# Side-chain swaps in a nanobody against nucleoside diphosphate kinase

This site on nucleoside diphosphate kinase posed a mixed chemical problem. Its helices set glutamates beside aromatic and aliphatic side chains, and the neighbouring loops carried charges of both signs. A binder had to cover the greasy parts while repaying any charged group it stripped of water.

The target sequence: MEKTFLMVKPDGVQRNLIGEIVSRFEKKGFQLAGAKLMSIPTELAEQHYGEHKERPFFGELVEFITSGPVFAMVWQGENVISTARLMMGATNPKDALPGTIRGDFGVTVGKNIIHGSDSPESAVREIGLFFKETELVEYTKLVNEWIY

The starting nanobody: EVQLVESGGGVVQPGGSLRLSCAASGFILSSYALHWVRQAPGKGPEWVSSISGSGKYKLYADSVKGRFTISRDNSKNTLYLQMNSLRPEDTALYYCARTAIYYVDGPHGTIIYEYSSQGTLVTVSS

Computed backbone of the complex, before any changes:
Amino acid sequence: MEKTFLMVKPDGVQRNLIGEIVSRFEKKGFQLAGAKLMSIPTELAEQHYGEHKERPFFGELVEFITSGPVFAMVWQGENVISTARLMMGATNPKDALPGTIRGDFGVTVGKNIIHGSDSPESAVREIGLFFKETELVEYTKLVNEWIY
Amino acid sequence: EVQLVESGGGVVQPGGSLRLSCAASGFILSSYALHWVRQAPGKGPEWVSSISGSGKYKLYADSVKGRFTISRDNSKNTLYLQMNSLRPEDTALYYCARTAIYYVDGPHGTIIYEYSSQGTLVTVSS
């Protein structure tokens, strides 16, 4: 079953949105496979954004994501990558629909609360960067018979 | 209100130097990356250089590496661009800008310059 990486960014953590966000993905029927509150070391942030090392925004990204704790997560389910991105809403909260995370809680594009993997390739890379295999949990979710 | 006001442009001979300044206000300067962008006559905008909020990360376009130096003085709310060994192709309108966002959950990140200054003309000619 498909997995995605989601991360409540430092602004979302400071705004006390972890519980709300987790609740939305649980109620959607996705299975939590891993979660942790962490401070991202600078070296990890530089690896995460490494493909952008020569881009104008690299330093800003590294400095923002390391400015406070994040809540990193792995979720799984059918079409979880694309569905999670729909649930997050448009990048700019001004364009995000009501009912999405960014539409309900976001104000400015620079403080847009949450990150989610944009493709299966990105999901595999981001999960591998942030989680050790031992931090991911494989289990049968009994309610799947009522969802799928 | 976010404001960016640049100064220091002018006419200089090839091989000469200029220092551009950009006074910034209306935001916590150390929390934002700042950028220099230029636009030659009849061409689209070209990114020149960027500096992170803390000043730790500095980046330059290949066309200016080794000749231009970006810096910031957060106590004075000012961004600088020291331009040395100027060439005729450096002739452009130069302006400073602040990025609004980047995120990785879309197409490999997108930079948006929400605020920019009006621009100061740099002319490099004999």
């Amino acid at each position: 079953m498909e997995k995605t990486f989601l991360m409540v960014k430092p602004d979302g953590v400071q705004r006390n949105l972890i519980g709300e966000i987790v609740s939305r993905f649980e109620k959607k029927g996705f299975q939590l496979a891993g979660a942790k509150l962490m401070s991202i070391p600078t070296e990890l942030a530089e690896q995460h954004y490494g493909e952008h090392k020569e881009r104008p925004f690299f330093g800003e990204l590294v400095e923002f994501i390391t400015s406070g704790p994040v809540f990193a997560m792995v979720w799984q389910g059918e079409n979880v990558i694309s569905t999670a991105r729909l649930m997050m809403g448009a990048t700019n909260p001004k364009d995000a629909l009501p009912g999405t995370i960014r539409g309900d809680f976001g104000v400015t594009v620079g403080k847009n609360i949450i990150h989610g993997s944009d493709s299966p390739e990105s999901a595999v890379r981001e999960i591998g960067l942030f989680f050790k295999e031992t931090e991911l949990v494989e289990y049968t979710k009994l309610v799947n018979e009522w969802i799928y | 209100e976010v404001q960016l006001v640049e100064s220091g442009g002018g006419v200089v001979q090839p091989g000469g130097s200029l220092r551009l300044s950009c006074a910034a206000s209306g935001f916590i300067l150390s929390s934002y990356a700042l950028h220099w962008v230029r636009q030659a006559p009849g061409k689209g905008p070209e990114w020149v250089s960027s500096i992170s909020g803390s000043g730790k990360y500095k980046l330059y376009a290949d066309s200016v590496k080794g000749r231009f130096t970006i810096s910031r003085d957060n106590s004075k709310n000012t961004l600088y661009l020291q331009m040395n060994s100027l060439r005729p192709e450096d002739t452009a309108l130069y302006y400073c800008a602040r990025t609004a966002i980047y995120y990785v959950d879309g197409p490999h990140g997108t930079i948006i310059y929400e605020y920019s200054s009006q621009g100061t003309l740099v002319t490099v000619s004999s």

Every structure here, and every rise, fall or tie in binding, was computed rather than measured. Numbering runs sequentially along each chain, not by an antibody scheme. Each mutant was built on and compared with the template, meaning the best design up to that point.

In the starting model, binder Ser52, Gly53 and Ser54 hydrogen-bonded to target Glu63, and binder Tyr57 lay against the helical surface nearby. The nanobody's long third binding loop, CDR3, reached target Phe57, Leu61, Thr91 and Val109.

## Ala33Gly and Tyr103Ala

Against the target, the mutant with Ala33Gly and Tyr103Ala was predicted to perform better than the starting design. Binder Ala33 had rested on target Glu60, and binder Tyr103 on target Thr91. Their smaller replacements only grazed target Glu60 and Val109, respectively. Binder Gly106 gained a backbone hydrogen bond to target His52, while binder Ile101 left target Val109. The loops may have settled differently, but neither swap could be credited alone. Both were carried forward.

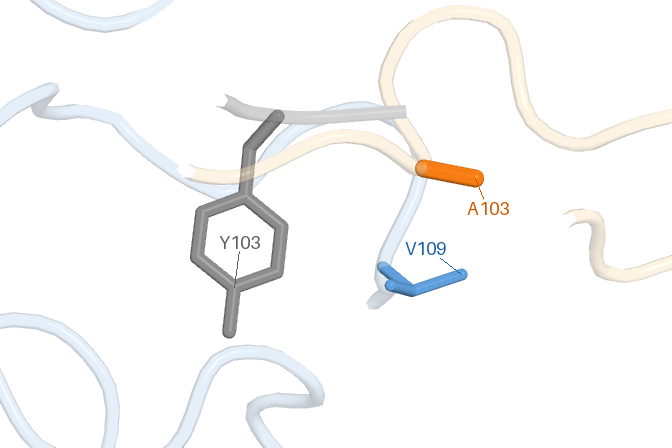
Binder Tyr103Ala near target Val109, with the old side chain gray, the new one orange and the target blue. Dashes in these pictures mark polar contacts in a single prediction; the text goes by what most predictions agree on, which may be fewer bonds.

## Tyr57Lys

The Tyr57Lys mutant was expected to bind far more weakly than the template, and was dropped. The tyrosine had hydrogen-bonded to target Glu46 and covered target Phe58, Gly59, Val62 and Glu63. The mutant could not be placed reliably. Although lysine complements glutamate in charge, its thin, flexible chain probably could not replace the broad ring.

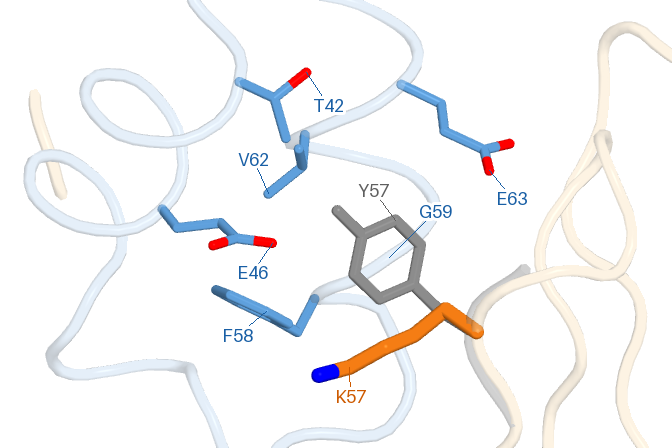
Binder Tyr57Lys among target Glu46, Phe58, Gly59, Val62 and Glu63.

## Gly33Arg

For Gly33Arg, predicted binding was far lower, so glycine stayed. Binder Gly33 had just brushed target Glu60, and no dependable arrangement emerged with arginine. Its bulk plausibly outweighed any attraction to that glutamate.

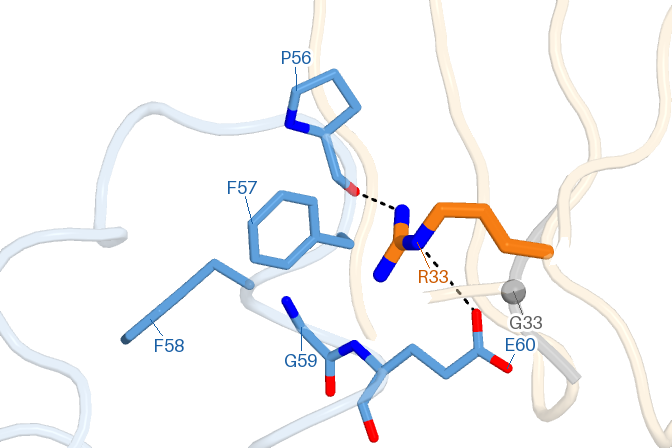
Binder Gly33Arg beside target Pro56 through Glu60.

## Ser52Arg

The Ser52Arg mutant performed far worse than the template in the prediction and was set aside. Binder Ser52 had nestled against target Gly59 and hydrogen-bonded to target Glu63. The mutant's position was uncertain, but a spot so close to a helix probably had little room for arginine.

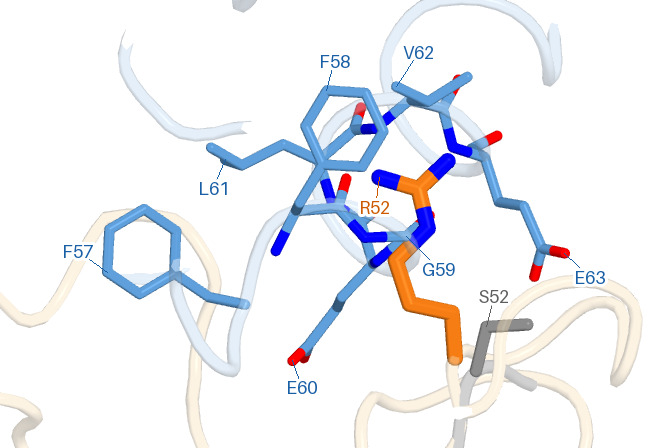
Binder Ser52Arg against target Phe57 through Glu63.

## Ile112Arg

The Ile112Arg mutant was expected to bind on par with the template, which was retained. Binder Ile112 had leaned on target Val109, whereas arginine found no consistent partner. Binder Ile101 took up contact with that valine, perhaps compensating, and binder Ser50 lost a hydrogen bond to the backbone of target Pro56.

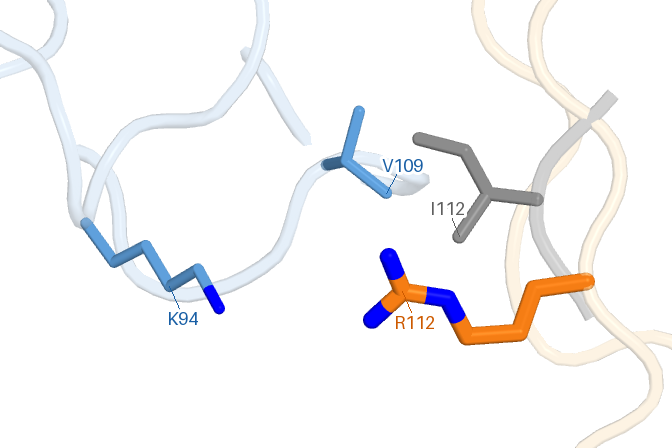
Binder Ile112Arg near target Lys94 and Val109.

## Thr99Val

For Thr99Val, computed binding held about steady, and the swap was not kept. Valine resembles threonine in shape but lacks its hydroxyl, so the hydrogen bond to target Glu60 gave way to a faint touch. Binder Ser50 also lost its packing against target Pro56. The hydrogen bond apparently brought little net benefit, perhaps because water could serve the glutamate equally well.

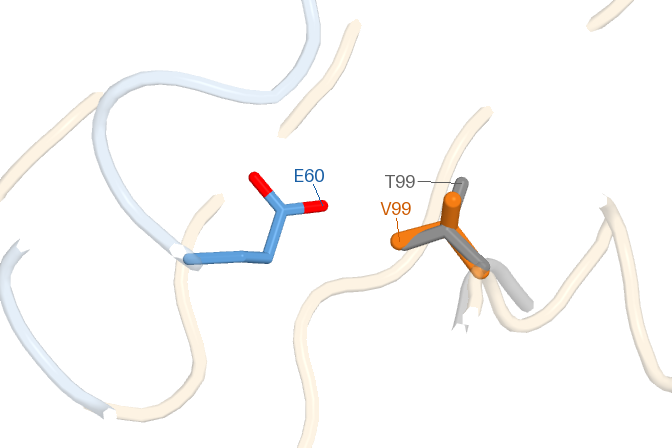
Binder Thr99Val beside target Glu60.

## Ala100Lys

The Ala100Lys mutant was predicted to outperform the template and replaced it. Binder Ala100 had skimmed target Val109 and Gly110, and the lysine made no lasting target contact. Its neighbours gained packing, however: binder Thr99, Ile101 and Tyr102 against target Glu60, Val109 and Phe57, respectively. Binder Ser50 lost its hydrogen bond to the backbone of target Pro56, and binder Ile111 its packing on that proline. The benefit may have been indirect, through the shape of CDR3.

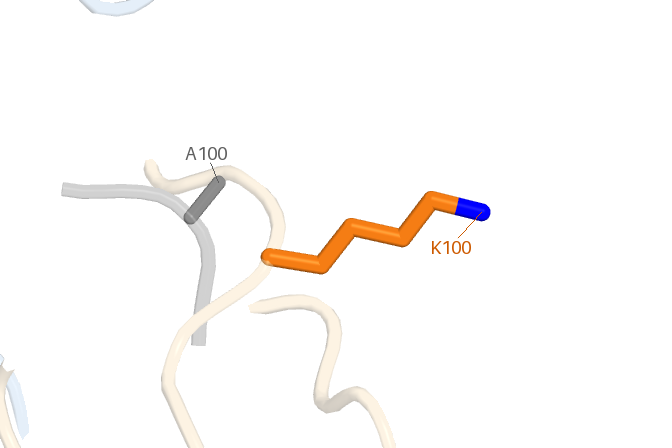
Binder Ala100Lys, with no target residue close enough to draw.

## Tyr32Gly and Tyr57Ala

With Tyr32Gly and Tyr57Ala, binding was expected to be far weaker, and neither swap was kept. Binder Tyr32 had scarcely reached target Glu60, while binder Tyr57 had bonded to target Glu46 and spread across the adjacent helix. The mutant had no trustworthy placement. Losing the ring at binder position 57 was the likelier cause, given Tyr57Lys, though glycine might also have loosened its own loop.

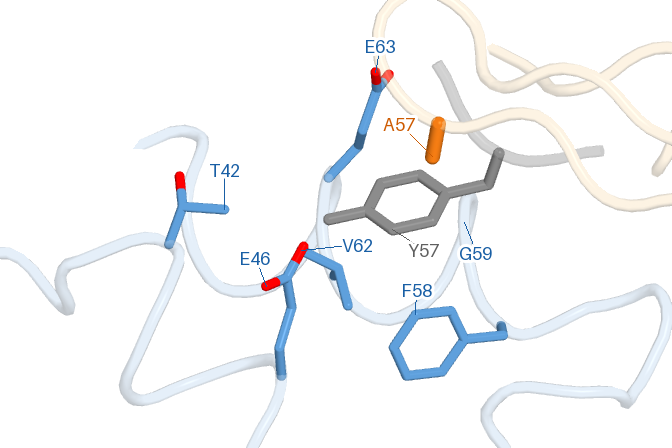
Binder Tyr57Ala among target Glu46, Phe58, Gly59, Val62 and Glu63.

## Thr99Asn and Thr110Glu

For Thr99Asn with Thr110Glu, modelled binding was lower, and the template stood. Binder Asn99 still hydrogen-bonded to target Glu60 but lost threonine's packing there. Binder Glu110, like the threonine before it, only grazed target Arg55 and Phe57, forming no salt bridge. Either the lost packing or the unpaired charge could have been responsible.

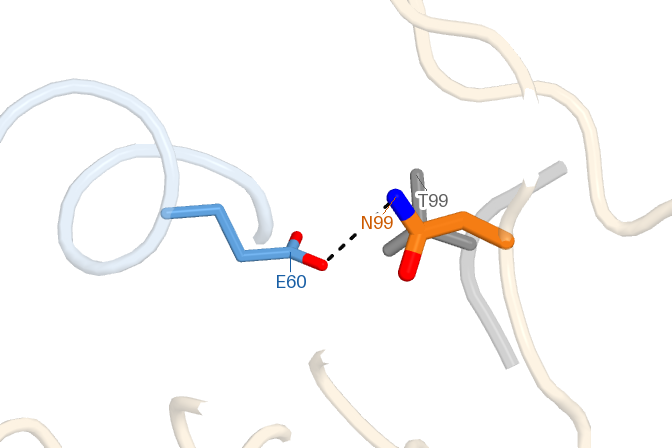
Binder Thr99Asn beside target Glu60.

## Tyr102Phe

The Tyr102Phe mutant was predicted to perform on par with the template and was not adopted. Both rings lay against target Phe57, Glu60 and Leu61, suggesting that the hydroxyl added little on this largely hydrophobic patch.

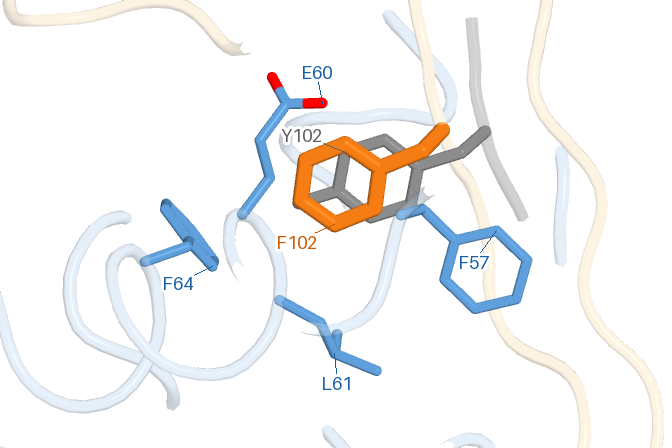
Binder Tyr102Phe against target Phe57, Glu60, Leu61 and Phe64.

## Gly33Asn and Gly109His

The mutant with Gly33Asn and Gly109His was expected to bind far more weakly, so both glycines stayed. Their backbones had hydrogen-bonded to target Glu60 and Arg55, respectively. Binder Asn33 instead bonded to the backbone of target Pro56 and Glu60 and pressed on the latter. Binder His109 lay against target Arg55 and Phe57, while binder Tyr102 lost its hold on that phenylalanine. The new contacts may have displaced better ones, though the cost could not be assigned to either swap.

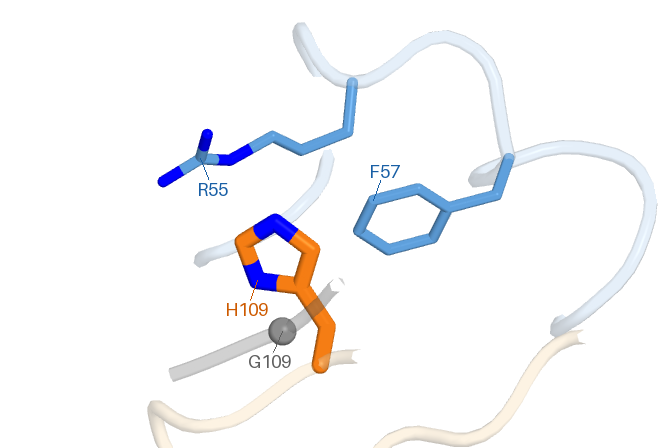
Binder Gly109His beside target Arg55 and Phe57.

## Tyr102Ala

For Tyr102Ala, predicted binding was lower, and the swap was dropped. The ring had covered target Phe57, Glu60 and Leu61, whereas alanine hardly reached target Leu61 and Val109. Binder Thr99 and Ile101 lost their packing on target Glu60 and Val109, respectively, although binder Ser52 gained some on target Glu63. Together with the neutral phenylalanine swap, this pointed to the ring as the useful part.

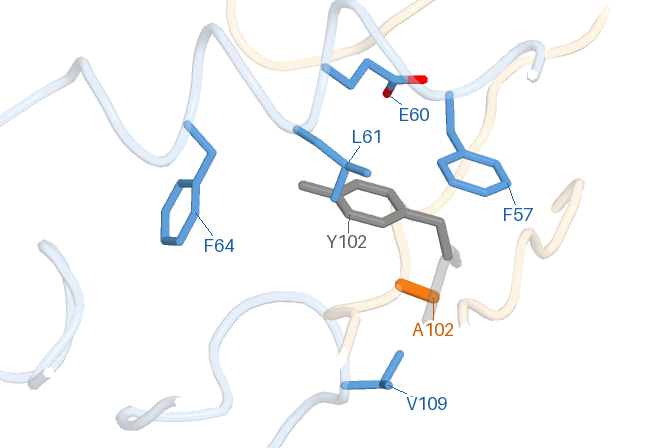
Binder Tyr102Ala near target Phe57, Glu60, Leu61, Phe64 and Val109.

## Ala103Tyr

The Ala103Tyr mutant performed better in the prediction and became the template. The restored tyrosine packed against target Thr91 and Val109, loop residues that alanine had only brushed. Binder Ile111 regained target Pro56, while binder Ile101 left target Val109. The ring's reach probably explained the improvement. It also suggested that Ala33Gly had driven the first mutant's gain, although the binder had since acquired Lys100.

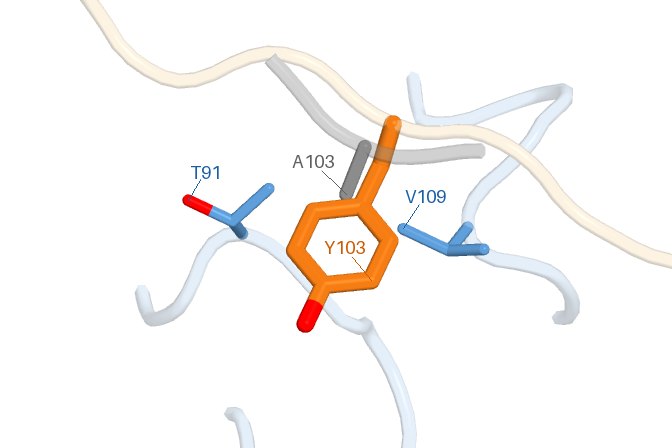
Binder Ala103Tyr beside target Thr91 and Val109.

## Ser52Ile and His108Tyr

The mutant with Ser52Ile and His108Tyr was expected to bind far more weakly and was discarded. Its placement was too uncertain to read contacts from. Binder His108 had only skimmed target His52, whereas binder Ser52 had fitted against target Gly59 and bonded to target Glu63. Bulkier isoleucine, which has no hydroxyl, was the likelier cause in light of Ser52Arg, but the two swaps were not separated.

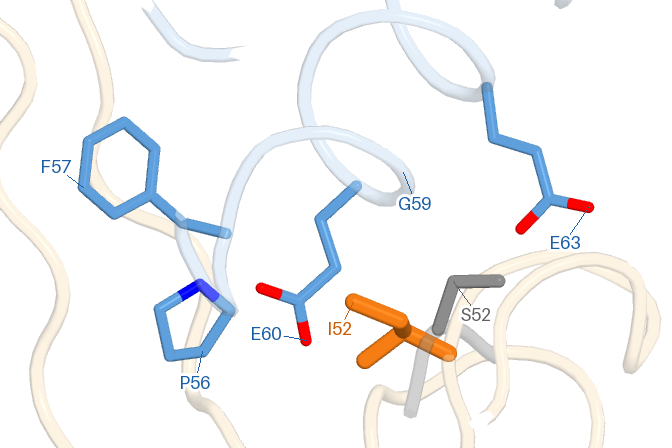
Binder Ser52Ile near target Pro56, Phe57, Gly59, Glu60 and Glu63.

## Tyr32Ser and Tyr102Phe

For Tyr32Ser with Tyr102Phe, predicted binding was higher, and both swaps were kept. Binder residue 32 still only grazed target Glu60. Binder Phe102 kept the packing on target Phe57, Glu60 and Leu61 but gave up tyrosine's hydrogen bond to that glutamate's backbone. Binder His35 and Ile111 lost their packing on target Pro56. These contacts did not explain the gain. Tyr102Phe alone had been neutral on an earlier template, which hinted at a role for binder Ser32 or for the combination.

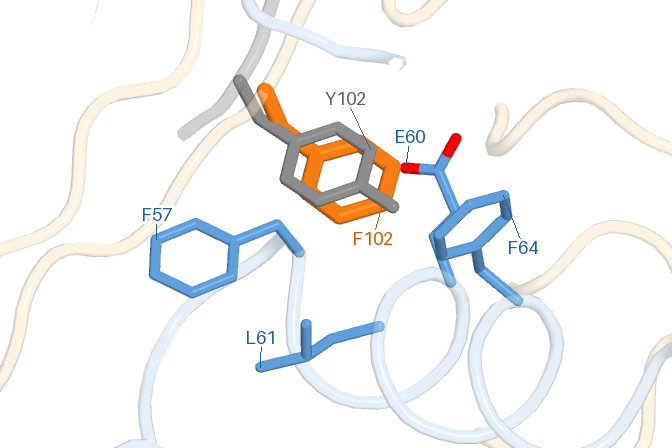
Binder Tyr102Phe beside target Phe57, Glu60, Leu61 and Phe64.

## What this target wanted from a binder

This last mutant was the best overall and was predicted to bind far better than the start. It differed from the start by Tyr32Ser, Ala33Gly, Ala100Lys and Tyr102Phe, and its interface was modelled with confidence.

Its sequence: EVQLVESGGGVVQPGGSLRLSCAASGFILSSSGLHWVRQAPGKGPEWVSSISGSGKYKLYADSVKGRFTISRDNSKNTLYLQMNSLRPEDTALYYCARTKIFYVDGPHGTIIYEYSSQGTLVTVSS

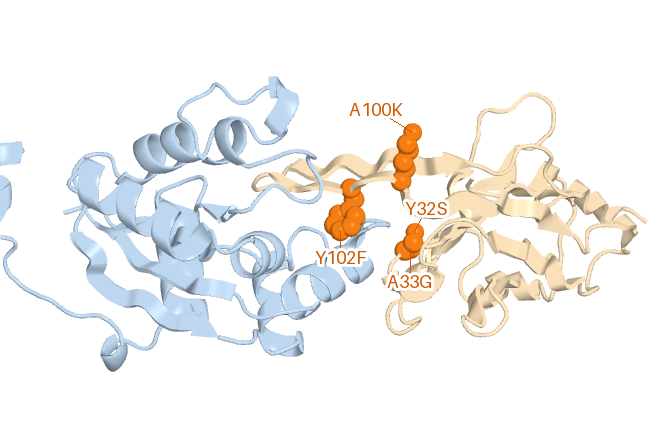
The final complex, with the target pale blue, the binder pale orange and the side chains that differ from the start as orange spheres.

The predictions favored aromatic rings at binder positions 57, 102 and 103. Binder Tyr57 covered the helix around target Gly59 and Val62 while bonding to target Glu46. Either phenylalanine or tyrosine at binder position 102 suited target Phe57 and Leu61, and binder Tyr103 reached target Thr91 and Val109.

They also favored small residues where the chains came close: binder Gly33 at target Glu60, and binder Ser52, Gly53 and Ser54 around target Glu63. In the final model, binder Gly106 and Gly109 added backbone hydrogen bonds to target His52 and Arg55, and binder Asp105 formed a salt bridge with target Arg85, though none of these CDR3 contacts was tested alone. Lysine was preferred to alanine at binder position 100, while Val99 and Arg112 were tolerated.

The predictions argued against removing the contacting rings or putting bulky side chains at binder positions 33 and 52. Despite the nearby target glutamates, the positive residues tried at binder positions 33, 52 and 57 all fared far worse, suggesting that fit mattered more there than opposite charge.